# A minibinder against a MobB domain

The starting design is a 70-residue minibinder that sits on its target mainly through its third and fourth strands and the loop that follows. The target is a molybdopterin-guanine dinucleotide biosynthesis protein B (MobB) domain-containing protein from Bacillaceae.

Target sequence: MAMVRPFVFQVVGYQNSGKTTLSERLIRLLTKEGLKVAAIKHHGHGGKPAVPEGKDSTRHMDAGAIASLVEGDGSLIMHAEQESWELHQQVSLLAELDPDIILIEGHKRAGYPKFVLVRNQGDEELPNQLEQVMAVLYWEAAPQNLHDVPVFPIKSHSMLDELFQIILKKMHR

Starting binder sequence: QLTLAEALAIFLRENRLRFVRPVFEGNRLLVDARDENGKEVRLIVTITKDGKIYIAIDDDPDDDRRRRRR

In silico complex, binder last:
């Protein structure tokens, strides 16, 4: 069977588990390998995310538009508002860009394949509470309660290459 | 060794959080709190087999919050 595109996967964990840092490292690696990557992040600090710079889009939204899209010279900024944004809507929106991969930072209870970051013993049960865990990455000690899930120290020199191989395998199945 | 109440109080103070309520979900102990701006914050409280107490901030809202808003 040919590759399914886009391949959608998540990077999850509790606050300060390194989600953003790992996501950035993965994006850099995947992009270096020639893959087109789009990313979704859940804004977990209450309220709305910061509004991008762009006077025209602010005036559109202030006037009551549900969305404003400003494009120039290959750059696109979109601001949209609705009562809620289901994750599948966000994925569908980015899929229009024809990426090879959509990386989702957060949304830990969603059903996409995911890497789970574990800070300490207090986080050890998190992977067992989640669906489609591809691997667990740990900062302190390897969780002892996992079944048939690859586990890597986050600081291992080979960790990133191991995650890349897991991603490639999932993409080509 | 700190009690659960002592550990929670220290964590709340260090993170400038105000206790709102405990939440029991299956075998998990959660705590709803609010930050200085009134933003809702959810804590995960874990007591390990050796009695250590860990507290995490869940900065990724779960589906339970969306269900409660109906």
């Amino acid at each position: 069977m040919a590759m399914v595109r886009p391949f959608v996967f998540q990077v999850v964990g509790y606050q300060n588990s390194g989600k953003t840092t790992l996501s950035e490292r993965l994006i850099r690696l995947l992009t270096k390998e020639g893959l087109k990557v789009a990313a979704i992040k859940h804004h977990g600090h209450g309220g709305k995310p910061a509004v991008p710079e762009g006077k025209d889009s602010t005036r559109h939204m202030d006037a009551g538009a549900i969305a404003s899209l400003v494009e120039g010279d290959g750059s696109l900024i979109m601001h949209a508002e609705q009562e809620s944004w289901e994750l599948h809507q966000q994925v569908s929106l980015l899929a229009e860009l024809d990426p090879d991969i959509i990386l989702i930072e957060g949304h830990k209870r969603a059903g996409y394949p995911k890497f789970v970051l574990v800070r300490n013993q207090g986080d050890e049960e998190l992977p067992n509470q989640l669906e489609q865990v591809m691997a667990v990455l740990y900062w302190e000690a390897a969780p002892q309660n996992l079944h048939d899930v690859p586990v890597f120290p986050i600081k291992s020199h080979s960790m990133l290459d191991e995650l890349f191989q897991i991603i490639l395998k999932k993409m080509h199945r | 060794q700190l009690t659960l109440a002592e550990a929670l109080a220290i964590f709340l103070r260090e993170n400038r959080l105000r206790f709102v309520r405990p939440v029991f979900e299956g075998n998990r102990l959660l705590v709803d709190a609010r930050d200085e701006n009134g933003k809702e914050v959810r804590l995960i409280v874990t007591i390990t087999k050796d009695g250590k107490i860990y507290i995490a901030i869940d900065d990724d809202p779960d589906d339970d919050r969306r269900r409660r808003r109906r």

Residues below belong to the binder unless marked as the target's. Ile44, Ala56 and Asp58 gather around target Tyr14, and Ile57 pairs backbone to backbone with target Gln15. Thr46, Thr48 and Tyr54 cover the target's Asn120 to Gly122 stretch. Asp59 forms a salt bridge with target Lys19, as Asp58 and Asp60 do with target Lys108.

All structures and binding outcomes here are computed predictions, not measurements.

## 1. Lys39Leu/Tyr54Asn

Q: In the model, does Lys39Leu/Tyr54Asn tighten or loosen the complex?

A: It loosens the modelled complex greatly, leaving no reliable pose. Lys39 only grazes target Gly44 to Gly46, whereas Tyr54 lies across target Asn120 to Gly122 and hydrogen-bonds to Gln121 there. Losing the ring is the likelier cause, though neither substitution is tested alone.

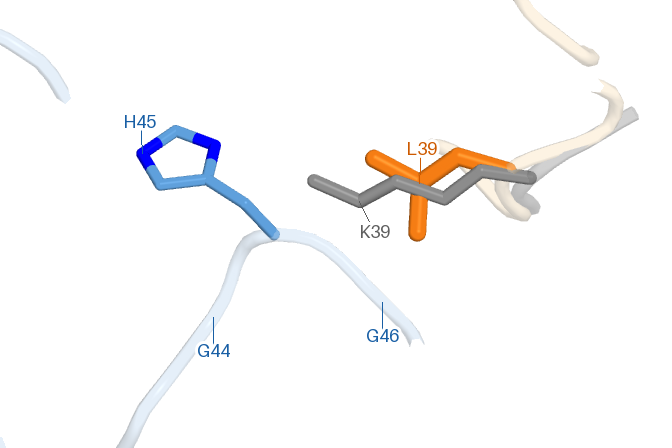
Lys39Leu overlaid on the earlier pose near target Gly44, His45 and Gly46, with the old side chain gray, the new one orange and target residues blue. Each close-up shows one of several predicted models, with close polar atoms joined by dashes; the text follows the consensus of the predictions, so the two can differ.

## 2. Ala56Leu/Ile57Glu

Q: How does Ala56Leu/Ile57Glu affect affinity?

A: Predicted affinity falls sharply, and the binder's placement becomes uncertain. These fourth-strand neighbours originally rest on target Tyr14 and Gln15, respectively. Leucine may crowd the ring, while glutamate puts a charge where a hydrophobic side chain fits.

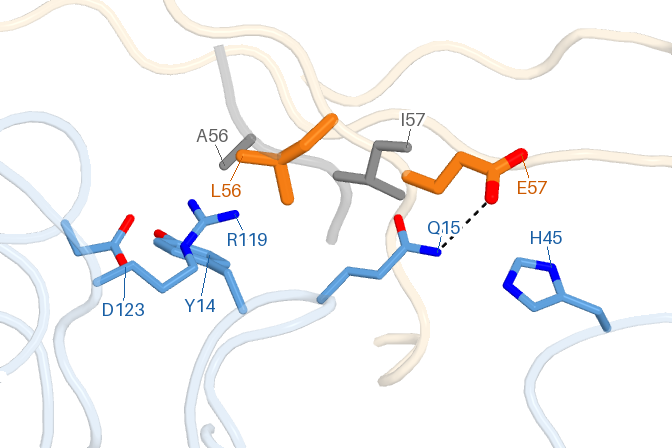
Ala56Leu/Ile57Glu with nearby target residues, including Tyr14 and Gln15.

## 3. Ile57Phe/Pro61Asp

Q: Would Ile57Phe/Pro61Asp be expected to raise or lower binding?

A: Lower it, most likely by a lot; no convincing complex emerges. Phenylalanine may be too bulky to preserve the backbone pairing with target Gln15. Pro61 has no stable contact here, but aspartate could make an already acidic loop more flexible.

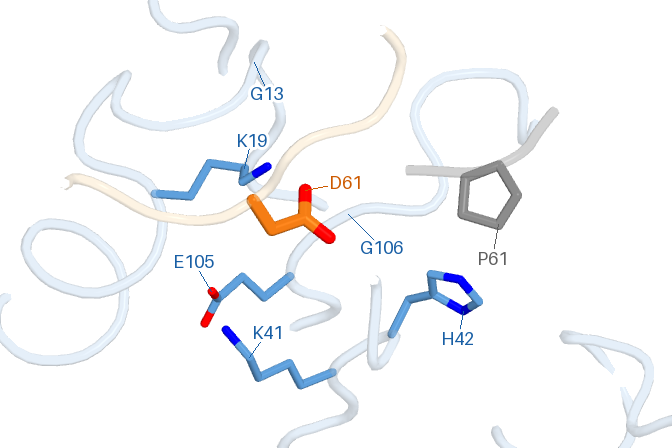
Pro61Asp overlaid on the earlier pose near target Lys19, His42 and Glu105.

## 4. Thr46Tyr/Tyr54Ser/Ile57Glu

Q: Is Thr46Tyr/Tyr54Ser/Ile57Glu worse at binding than the running best?

A: Yes, it is predicted to be far worse, with no dependable pose. Thr46 hydrogen-bonds to the backbone of target Gly122, Tyr54 covers that same patch, and Ile57 meets target Gln15. All three change together, so blame cannot be assigned.

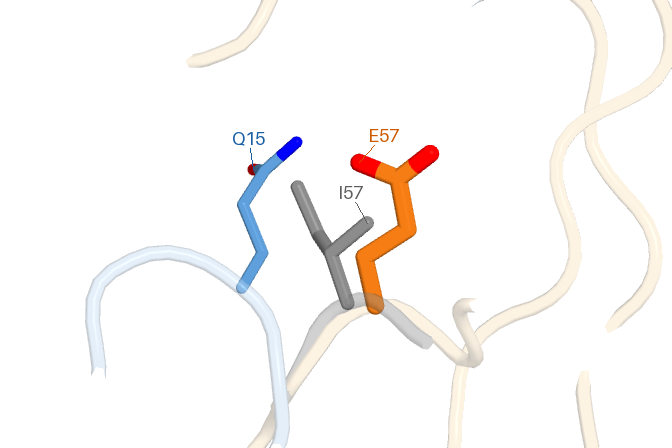
Ile57Glu overlaid on the earlier pose beside target Gln15.

## 5. Ile44Val/Asp64Arg

Q: Should Ile44Val/Asp64Arg be kept for affinity maturation?

A: Yes; it boosts predicted binding, and this candidate replaces the start as the running best. Valine, one carbon smaller, keeps the third strand's contact with target Tyr14. Position 64, in the second helix, has no lasting contact before or after. Elsewhere, Pro61 gains packing against target His107 and Arg28 loses its hydrogen bond to target Gln129. These shifts do not clearly explain the gain.

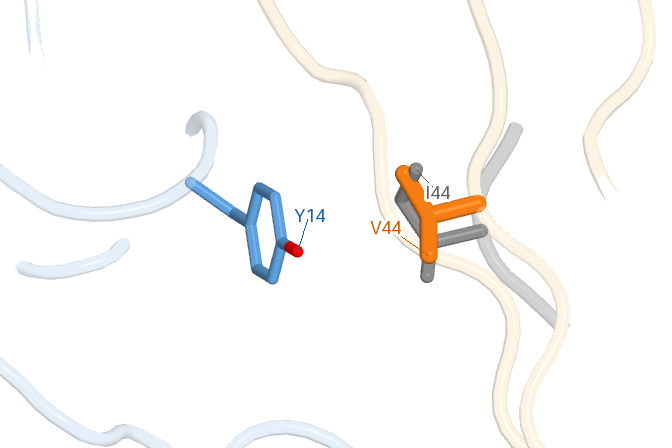
Ile44Val beside target Tyr14.

## 6. Asp58Trp/Pro61Gln

Q: What happens to binding with Asp58Trp/Pro61Gln?

A: It is expected to drop steeply, and the model cannot place the binder reliably. Tryptophan cannot reproduce Asp58's salt bridge to target Lys108 and may crowd target Tyr14. Glutamine removes the rigid proline ring that now rests against target His42 and His107.

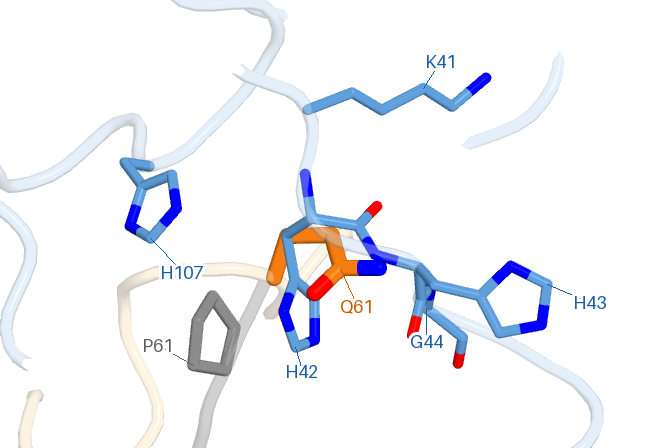
Pro61Gln overlaid on the earlier pose near target His42 and His107.

## 7. Ala7Ser/Arg42Tyr

Q: Does Ala7Ser/Arg42Tyr tighten or loosen the modelled complex?

A: It tightens the modelled complex, and both substitutions carry forward. Neither position 7 in the first helix nor position 42 in the third strand steadily touches the target, before or after, so the effect may be indirect. Asp60 shifts its packing from target His107 to target His42, and Pro61 loses contact with both.

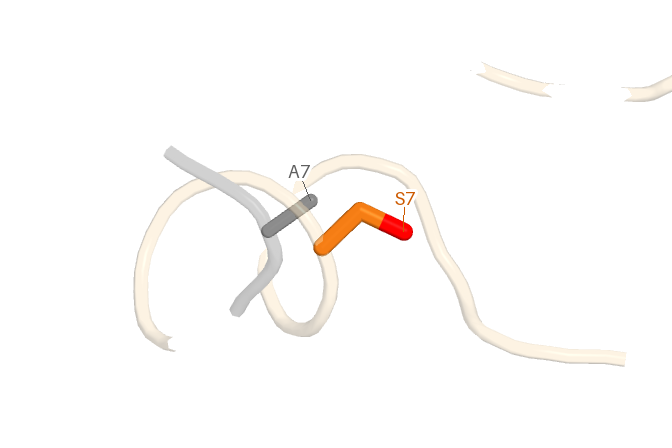
Ala7Ser, with no target residue close enough to draw.

## 8. Arg28Tyr/Thr46Asn

Q: What is the effect of Arg28Tyr/Thr46Asn on affinity?

A: Computed affinity decreases. On the second strand, Tyr28 removes a positive charge near target Arg109 and adds packing and a hydrogen bond with target Gln129. Asn46 keeps threonine's contacts with target Gly122. These apparently favorable contacts leave the loss unexplained.

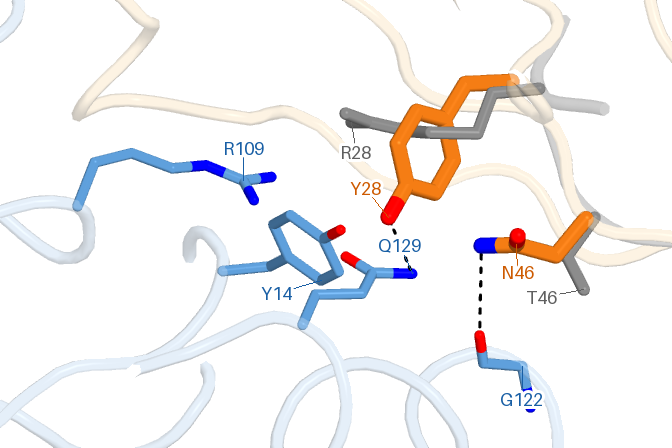
Arg28Tyr/Thr46Asn among target Tyr14, Arg109, Gly122 and Gln129.

## 9. Thr46Gln/Tyr54Ser

Q: Relative to the running best, would Thr46Gln/Tyr54Ser raise or lower binding?

A: Lower it, the model predicts. Gln46 loses the hydrogen bond to target Gly122, and Ser54 loses the one to target Gln121; both merely brush the surface. A new salt bridge from Lys49 to target Glu124 apparently cannot replace a close fit on this patch.

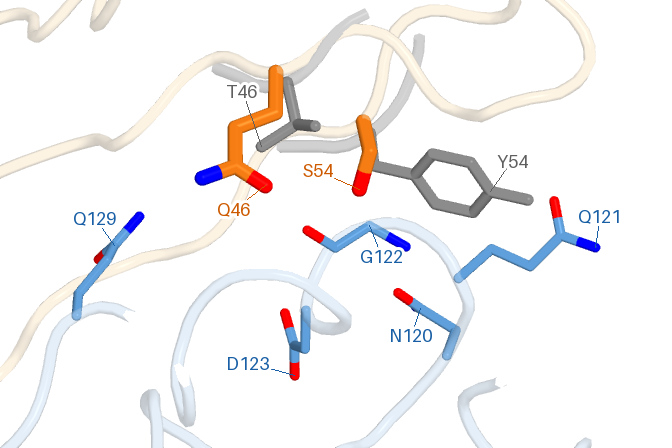
Thr46Gln/Tyr54Ser beside target Asn120, Gln121, Gly122 and Asp123.

## 10. Ile47Val/Asp63Glu/Arg66Tyr

Q: Is Ile47Val/Asp63Glu/Arg66Tyr worse at binding than the running best?

A: No, it is predicted to be better and becomes the running best. Where Asp63 has no stable contact, the longer Glu63 forms salt bridges with target Lys108 and Arg109. Arg66 only skims target His42, but Tyr66 lies against target Arg109. Position 47 stays off the interface, while Lys39 gains a hydrogen bond to the backbone of target Gly44. The second helix plausibly suits the basic patch better, though no substitution is isolated.

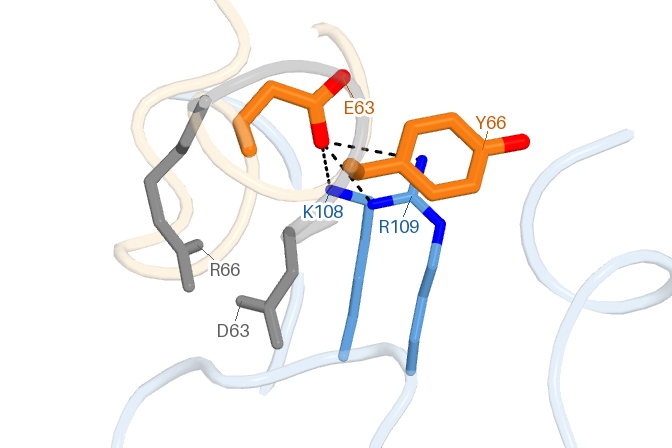
Asp63Glu/Arg66Tyr near target Lys108 and Arg109, with the old binder overlaid on the new pose.

## 11. Asp59Ile/Asp60Tyr

Q: Should Asp59Ile/Asp60Tyr go into affinity maturation?

A: No; it severely undermines predicted binding and leaves no trustworthy pose. The loop loses the carboxylates that pair with target Lys19 and Lys108. Asp60 also hydrogen-bonds to the backbone of target His107 and Lys108, an arrangement that bulky tyrosine probably cannot match.

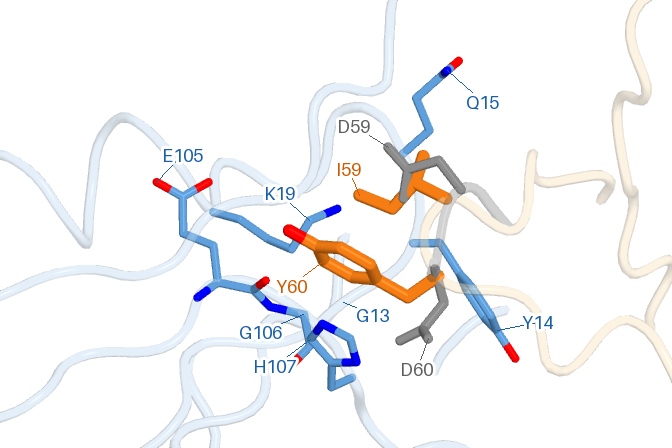
Asp59Ile/Asp60Tyr overlaid on the earlier pose near target Gln15, Lys19 and His107.

## 12. Asp58Glu/Asp59Ile

Q: What happens to binding with Asp58Glu/Asp59Ile?

A: Predicted binding goes far down, and the pose is unresolved. Glu58 retains its charge, but its extra length may spoil the fit against target Tyr14 and Lys108. Ile59 again removes the partner of target Lys19, which could itself account for the loss.

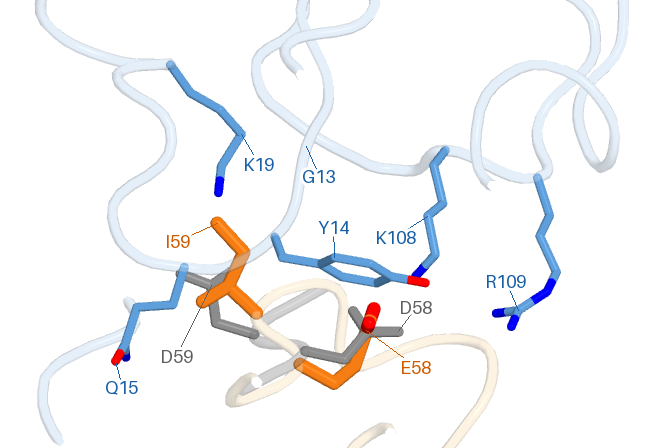
Asp58Glu/Asp59Ile overlaid on the earlier pose near target Tyr14, Lys19 and Lys108.

## 13. Val47Ile/Pro61Gly

Q: In the model, does Val47Ile/Pro61Gly tighten or loosen the complex?

A: It loosens the modelled complex. Restoring Ile47 adds no contact. In the running best, Pro61 again touches target His42 and His107; glycine holds neither and may leave the loop too mobile. Asp62 also leaves target His107, although it and Glu63 find new hydrogen bonds.

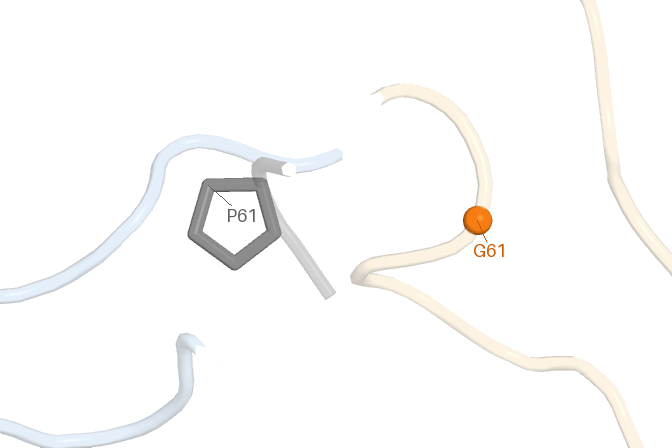
Pro61Gly, with the old binder overlaid on the new pose and no target residue near enough to draw.

## 14. Arg28His/Lys52Glu

Q: How does Arg28His/Lys52Glu affect affinity?

A: Predicted affinity decreases. His28 keeps the hydrogen bond to target Gln129 that Arg28 has regained, and position 52 only grazes target Gln121 either way. The cost may lie elsewhere: Lys39 loses its bond to target Gly44, and Pro61 slips off target His42 and His107.

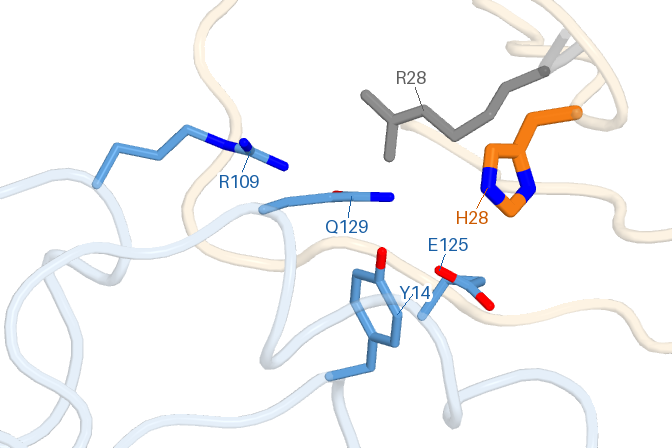
Arg28His among target Tyr14, Arg109, Glu125 and Gln129.

## 15. Ser7Ala/Lys39Glu

Q: Would Ser7Ala/Lys39Glu be expected to raise or lower binding?

A: It is expected to lower it. Position 7 remains out of contact. Glu39 still touches target Gly46 but loses the bond to the backbone of target Gly44, probably because a carboxylate cannot donate a hydrogen bond as lysine does. Pro61's packing also disappears, while Asp35 picks up target His45.

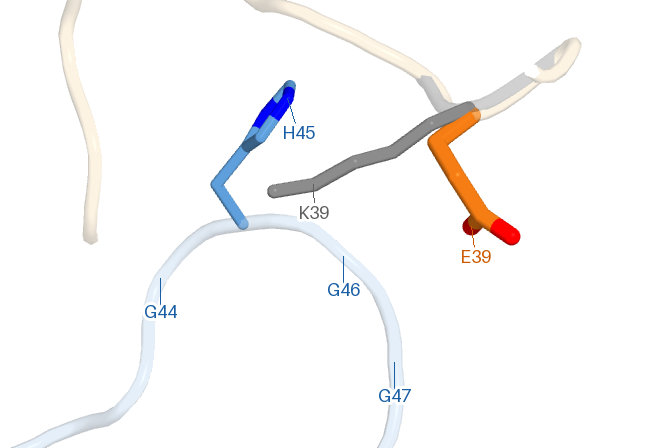
Lys39Glu beside target Gly44 to Gly47.

## 16. Pro22Gly/Phe24Trp/Glu25Asp

Q: Is Pro22Gly/Phe24Trp/Glu25Asp worse at binding than the running best?

A: Yes, far worse in the prediction. None of these first-strand positions steadily contacts the target in either design, yet the salt bridges from Glu63 to target Lys108 and from Arg65 to target Glu86 vanish. A disturbance of the binder's own fold is one possible reason.

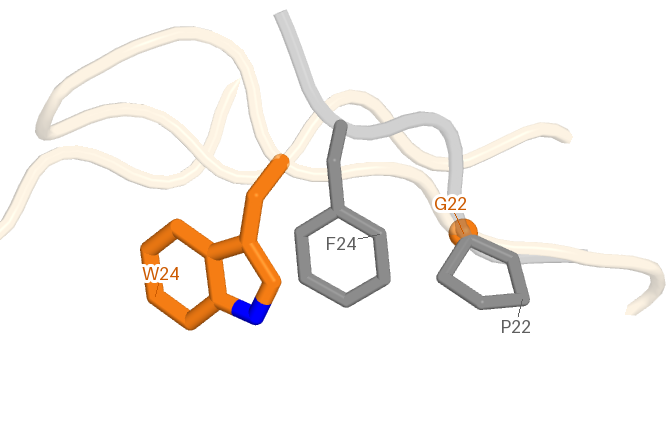
Pro22Gly/Phe24Trp, with no target residue close enough to draw.

## 17. Tyr54Ser/Asp59Tyr

Q: Should Tyr54Ser/Asp59Tyr be kept for affinity maturation?

A: No; predicted binding suffers heavily, and no credible pose remains. Serine removes the ring covering target Asn120 to Gly122, and Tyr59 removes the charge facing target Lys19. Tyr54Ser costs less in candidate 9, so disrupting separate patches together may explain the larger loss.

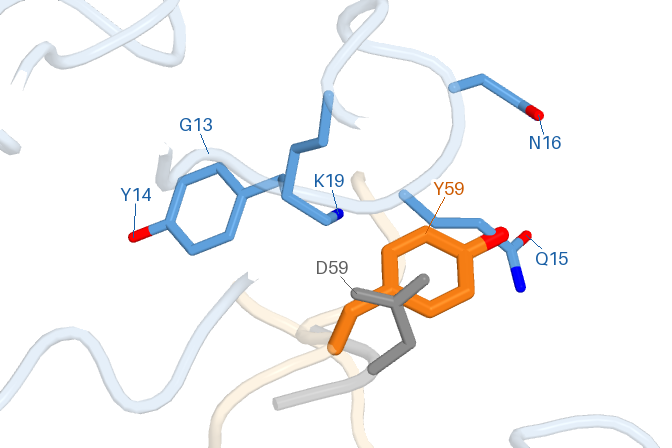
Asp59Tyr overlaid on the earlier pose near target Gln15, Asn16 and Lys19.

## The resulting design and its lessons

Candidate 10 is the overall best and is predicted to bind far better than the start, with a confidently modelled interface. It carries Ala7Ser/Arg42Tyr/Ile44Val/Ile47Val/Asp63Glu/Asp64Arg/Arg66Tyr.

Final binder sequence: QLTLAESLAIFLRENRLRFVRPVFEGNRLLVDARDENGKEVYLVVTVTKDGKIYIAIDDDPDERRYRRRR

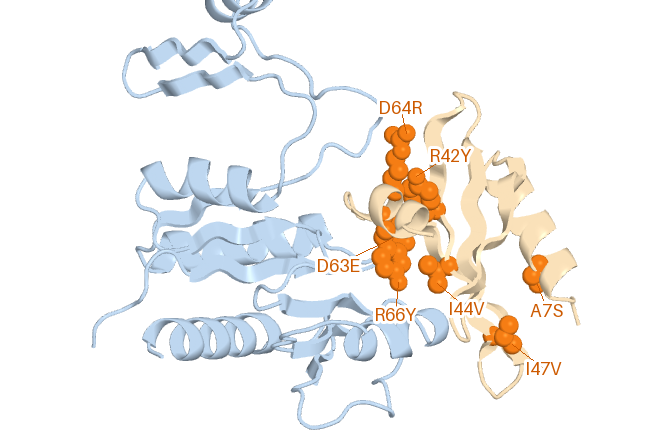
The final complex, with the target pale blue, the binder pale orange and side chains that differ from the start as orange spheres.

Because substitutions always come in groups, preferences at single positions are inferences. The predictions favor acidic side chains facing the target's basic residues: Asp59 for target Lys19, Asp58 and Asp60 for target Lys108, and the longer Glu63 for target Lys108 and Arg109. Nearby, they favor rigid Pro61 against the target's histidines and aromatic Tyr66 against target Arg109.

Along the strands, the predictions favor compact Val44 and Ala56 at target Tyr14, hydrophobic Ile57 at target Gln15, and the hydrogen-bonding Thr46 and aromatic Tyr54 around target Gly122. They also favor keeping Lys39 as a donor to the backbone of target Gly44, and Arg28 despite the like charge nearby.

The changes to avoid, by these predictions, are stripping charge from Asp58 to Asp60, adding bulk at positions 56 to 58, putting an acid at 57, shrinking Tyr54 and replacing Pro61. Reworking the first strand is also risky, even at positions that do not touch the target.